User: How does a small helical binder cover a patch that is mostly leucine, isoleucine, methionine and phenylalanine, yet accommodate the polar side chains among them? The target is the DOG1 domain of the Arabidopsis thaliana transcription factor TGA9.

Target sequence: AAIFDMEYGRWLEDDNRHMSEIRTGLQAHLSDNDLRLIVDGYIAHFDEIFRLKAVAAKADVFHLIIGTWMSPAERCFIWMAGFRPSDLIKILVSQMDLLTEQQLMGIYSLQHSSQQAEEALSQGLEQLQQSLIDTLAASPVIDGMQQMAVALGKISNLEGFIRQADNLRQQTVHQLRRILTVRQAARCFLVIGEYYGRLRALSSLWLSR

Starting minibinder, 72 residues: SDEELADEIVSSFEELKEFVKVRLPNSEEAKRAFIRFLRRFIRDVESSGGDLGDLIRRLRRLYRRARRELFA

Expert: It has to match both shape and chemistry. Every structure and outcome here is computed, by comparing predicted interfaces, rather than measured. Each design edits the best binder so far, called the template, and is judged against it.

User: Quick sanity check on F13Q: gain, loss, or wash?

Expert: A large predicted loss. Phe13, in the binder's first helix, rests against target Met148, and with glutamine the binder cannot be placed reliably. A polar amide is probably a poor partner for that greasy side chain.

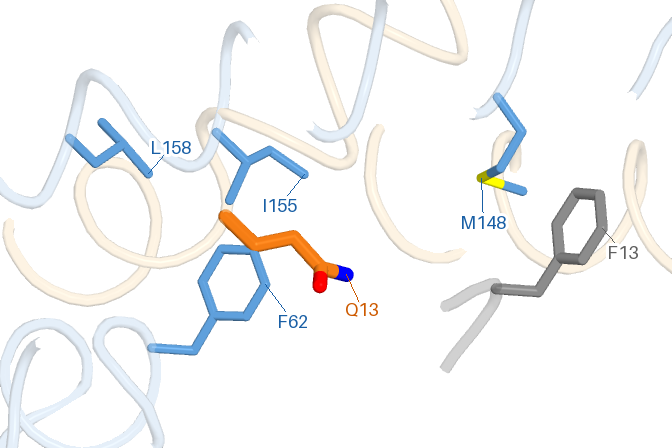
F13Q is overlaid on the template's pose, with the old side chain gray, the new one orange, and target Phe62, Met148, Ile155 and Leu158 blue. Each close-up shows one of several predicted models, with close polar atoms joined by dashes; only those that persist from model to model count as bonds in the text.

User: How does the E15R design bind compared with the template?

Expert: Far more tightly, by prediction, so it becomes the template. Glu15 in the first helix lies against target Phe62, whereas arginine only grazes Phe62, Leu152 and Ile155. Binder Arg23 also gains a hydrogen bond to target Gln129. Reversing the charge may help, but these contacts hardly explain so large a gain.

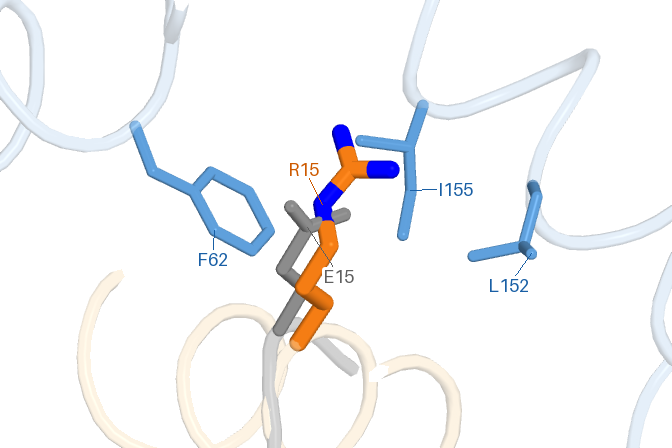
E15R is shown with target Phe62, Leu152 and Ile155.

User: Does L16N do anything to binding at all?

Expert: Yes, it is predicted to weaken it greatly. Leu16 in the first helix nestles among target Met148, Ala151, Leu152 and Ile155, while asparagine leaves the binding arrangement uncertain. Burying an amide there likely sacrifices hydrogen bonds to water without replacing them.

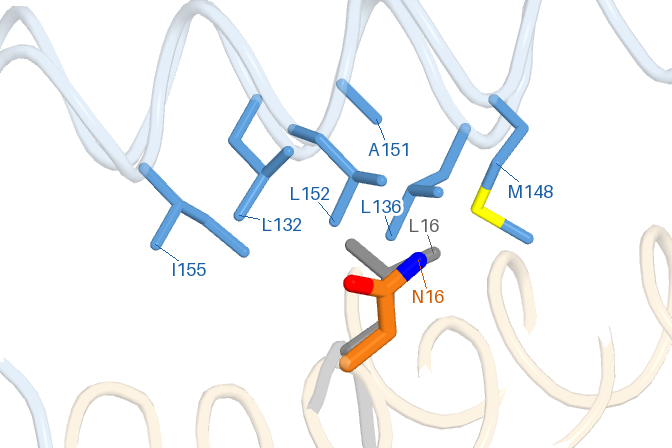
L16N is overlaid on the template's pose beside target Met148, Ala151, Leu152 and Ile155.

User: Is S12Y a gain, a loss, or a wash?

Expert: A large computed loss. Ser12, a helical turn from binder Leu16, sits against target Met148 and Leu152. No dependable complex emerges with tyrosine, which suggests too little room for a ring.

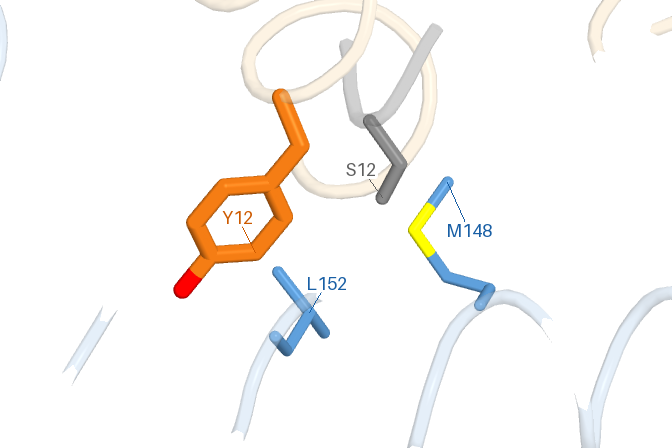
S12Y is shown with target Met148 and Leu152.

User: Describe how E8F binds relative to the template.

Expert: It is predicted to bind more tightly, and joins E15R in the template. Glu8 in the first helix has no lasting target contact, but phenylalanine reaches target Leu152, plausibly extending the hydrophobic interface. Binder Arg15 also gains a salt bridge to target Glu159, although binder Phe19 and Arg40 ease away from target Gln129 and Pro140, respectively.

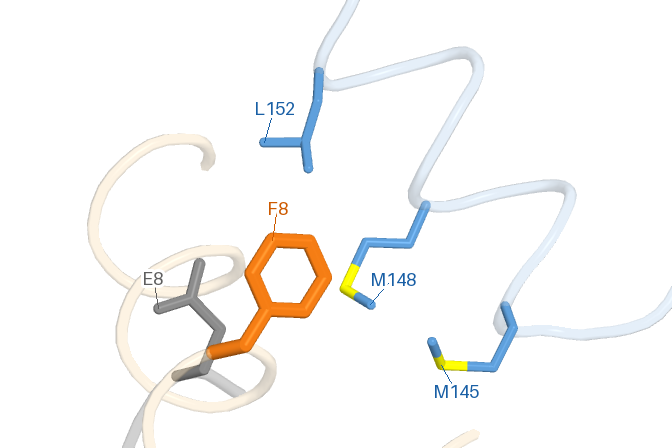
E8F is shown with target Met145, Met148 and Leu152.

User: Does F19Y affect binding?

Expert: Yes, it weakens modelled binding. Phe19 in the first helix meets target Phe62, Leu128, Leu132, Lys154, Ile155 and Leu158. Tyrosine trades Phe62, Leu128 and Lys154 for Ile65 and a hydrogen bond to Gln129, and binder Arg15 swaps its salt bridge from target Glu159 to Asp60. Satisfying the hydroxyl seems to pull the ring from a better seat.

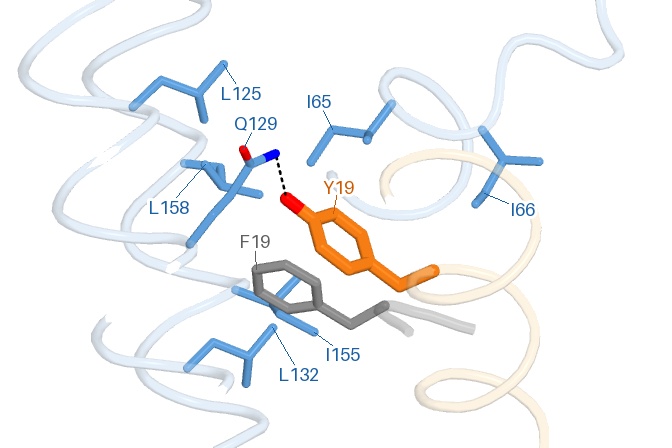
F19Y is shown with target Ile65, Gln129, Leu132, Ile155 and Leu158.

User: Quick check on A33Y: gain, loss, or wash?

Expert: A large predicted loss. Ala33 in the binder's second helix fits against target Leu136 and Ala137. With tyrosine the binder's placement becomes doubtful, probably because the helices approach too closely for such bulk.

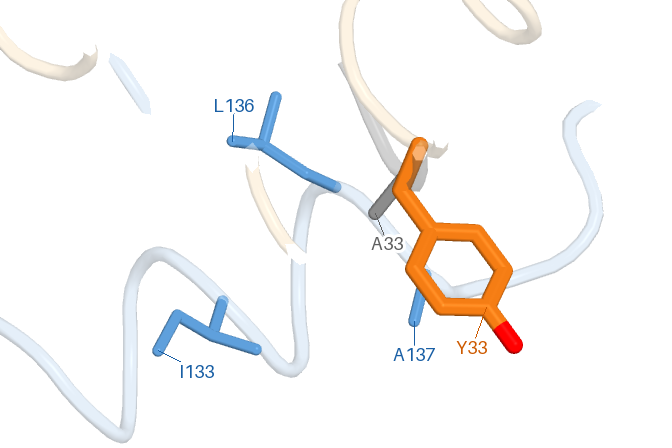
A33Y is shown with target Ile133, Leu136 and Ala137.

User: How does L24F compare with the template?

Expert: It is expected to bind more weakly. Leu24, in the loop after the binder's first helix, touches target Gln129 and Ile133, and phenylalanine exchanges Ile133 for Leu132. Binder Ser27 gains a hydrogen bond to target Gln129, but binder Arg23 loses its own, along with its contact with target Ile65. The ring may be unsettling its neighbours.

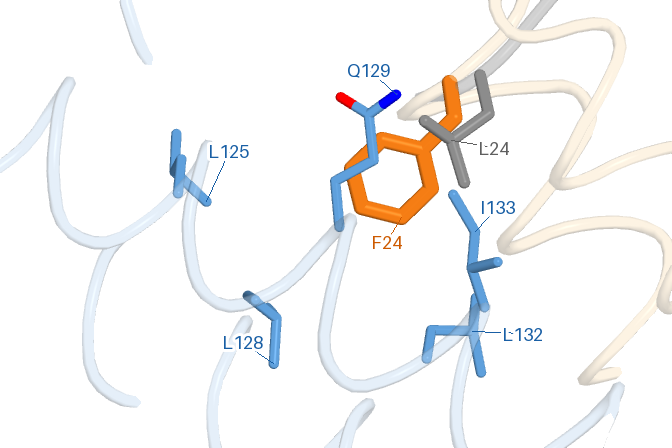
L24F is shown with target Gln129, Leu132 and Ile133.

User: Does R40H change binding at all?

Expert: Yes, predicted binding weakens. Arg40 in the second helix only brushes target Leu136, Ala138, Pro140 and Gln147. Histidine settles against Pro140 and hydrogen-bonds to target Ser139. The cost may lie elsewhere, as binder Leu16 loses target Leu152 and binder Phe19 loses target Lys154.

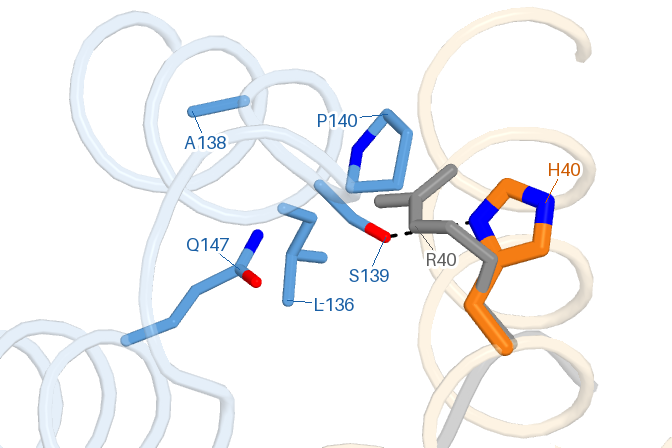
R40H is shown with target Leu136, Ala138, Ser139, Pro140 and Gln147.

User: F37Q: gain, loss, or wash?

Expert: A large loss in the prediction. Phe37 in the second helix covers target Leu136, Gln147 and Met148, and glutamine yields no trustworthy bound structure. The ring's broad nonpolar face is probably what is missed.

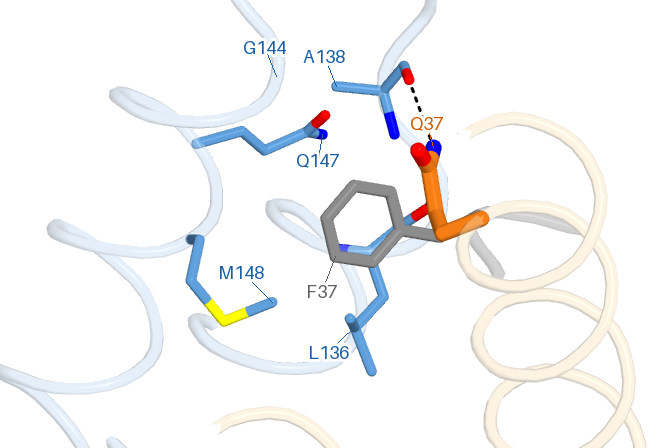
F37Q is shown with target Leu136, Gln147 and Met148.

User: Describe the binding of R64A against that of the template.

Expert: It is predicted to bind about as well, and the template stays. Position 64 is in the binder's third helix, where neither arginine nor alanine keeps contact with the target. Binder Arg40 moves against target Pro140, without evident benefit.

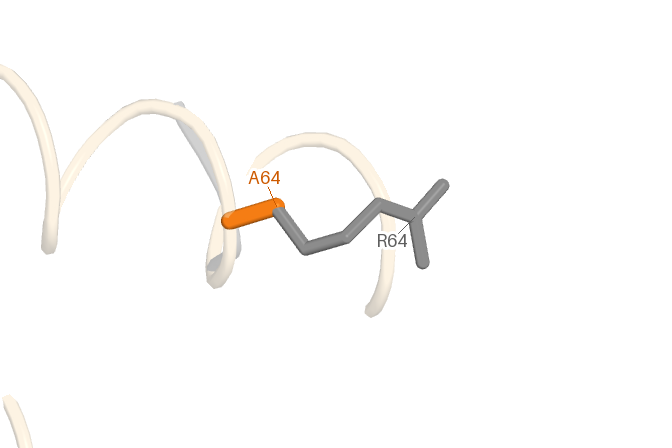
R64A is shown with no target residue near enough to draw.

User: Does F8L do anything to binding?

Expert: Yes, it weakens computed binding. Binder Phe8 touches target Leu152, whereas leucine, like the original glutamate, finds no steady partner. Binder Phe19 also loses target Leu128 and Lys154. Position 8 apparently needs reach as well as hydrophobicity.

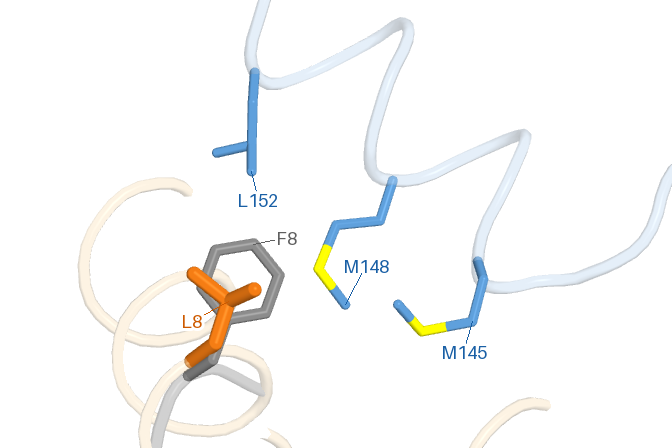
F8L is shown with target Met145, Met148 and Leu152.

User: Is R23Y a gain, a loss, or a wash?

Expert: A large predicted loss. Arg23, ending the first helix, lies along target Ile65, Leu125 and Gln129 and hydrogen-bonds to Gln129. Tyrosine keeps those neighbours and adds target Leu158 but drops the bond. Binder Phe19 also loses target Leu128 and Lys154, and binder Val22 loses target Phe62. A rigid ring seems unable to replace a flexible chain with a polar tip.

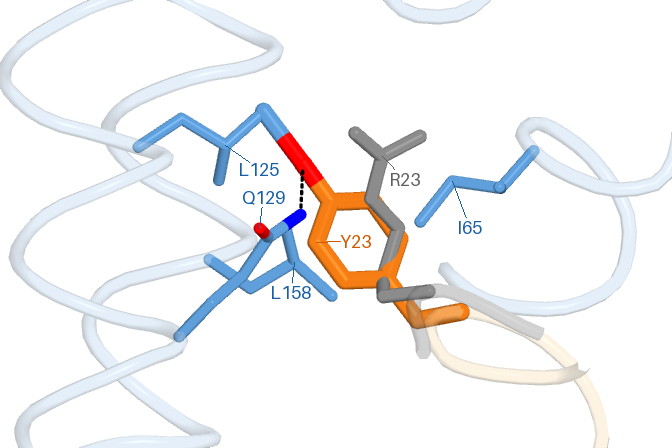
R23Y is shown with target Ile65, Leu125, Gln129 and Leu158.

User: How does E18M bind compared with the template?

Expert: More tightly, as modelled, so the edit is carried forward. Glutamate and methionine at this first-helix position both lean on target Phe62, and no other contacts change. An uncharged, flexible thioether presumably suits the aromatic ring better than a carboxylate does.

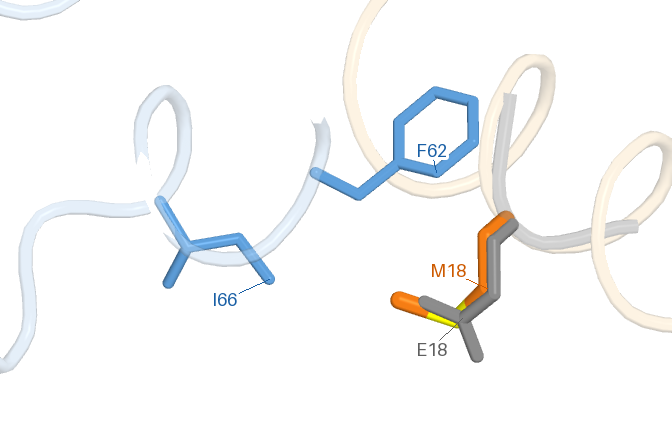
E18M is shown with target Phe62 and Ile66.

User: Does F37W make any difference?

Expert: Yes, it lowers predicted affinity. Tryptophan keeps binder Phe37's contacts with target Leu136, Gln147 and Met148, adding Ala151 and a hydrogen bond to Gln147, while binder Phe34 reaches target Leu136. These additions do not explain the loss, though the larger ring may fit less comfortably.

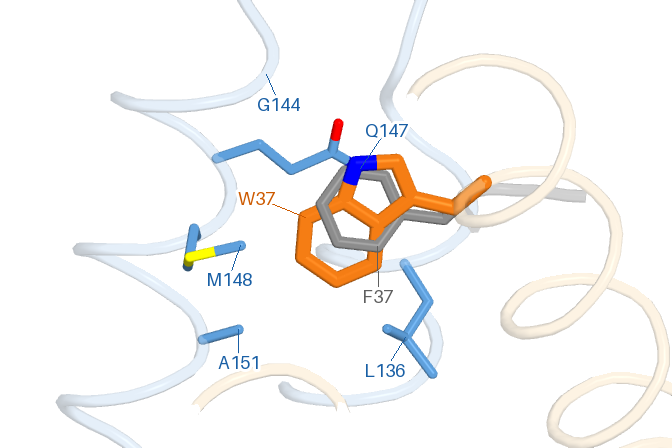
F37W is shown with target Leu136, Gln147, Met148 and Ala151.

User: Quick check on F19A: gain, loss, or wash?

Expert: A large computed loss. Alanine retains binder Phe19's contacts with target Phe62 and Ile155 but gives up Leu128, Leu132, Lys154 and Leu158, likely leaving a hollow. Binder Phe8 also slips off target Leu152.

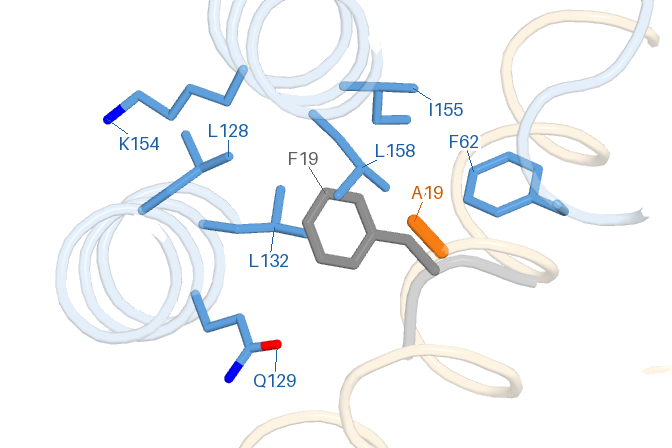
F19A is shown with target Phe62, Leu128, Leu132, Lys154, Ile155 and Leu158.

User: Which design is best overall?

Expert: E8F/E15R/E18M, which has a confidently modelled interface and is predicted to bind far better than the start.

Its sequence: SDEELADFIVSSFERLKMFVKVRLPNSEEAKRAFIRFLRRFIRDVESSGGDLGDLIRRLRRLYRRARRELFA

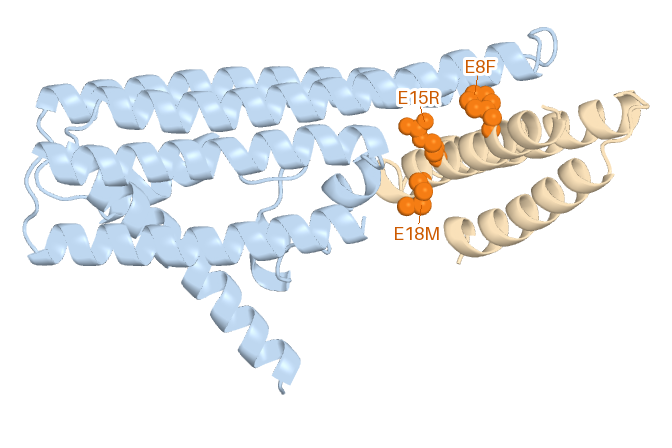
The whole complex shows the target in pale blue and the binder in pale orange, with the E8F/E15R/E18M side chains as orange spheres.

User: What does this target want from a binder?

Expert: The predictions favor a hydrophobic face built from two helices. Binder Phe13, Leu16, Phe19 and Phe37 carry it, covering the target around Leu132, Leu136, Met148 and Ile155, while small side chains suit binder positions 12 and 33. Phe8 and Met18 do better than glutamates, meeting target Leu152 and Phe62, respectively.

Arginine is favored at binder position 15, near target Glu159, and at 23, bonding to target Gln129. Binder Leu24 is worth keeping, as is Arg40, which in the best design hydrogen-bonds to the backbone of target Ala138.

The predictions argue against amides at binder positions 13, 16 and 37, bulky rings at 12, 23, 24 and 33, and shorter side chains at 8 and 19. They also discourage trading a good fit for a new hydrogen bond: binder Tyr19, Trp37 and His40 each make one, yet each is predicted to weaken binding.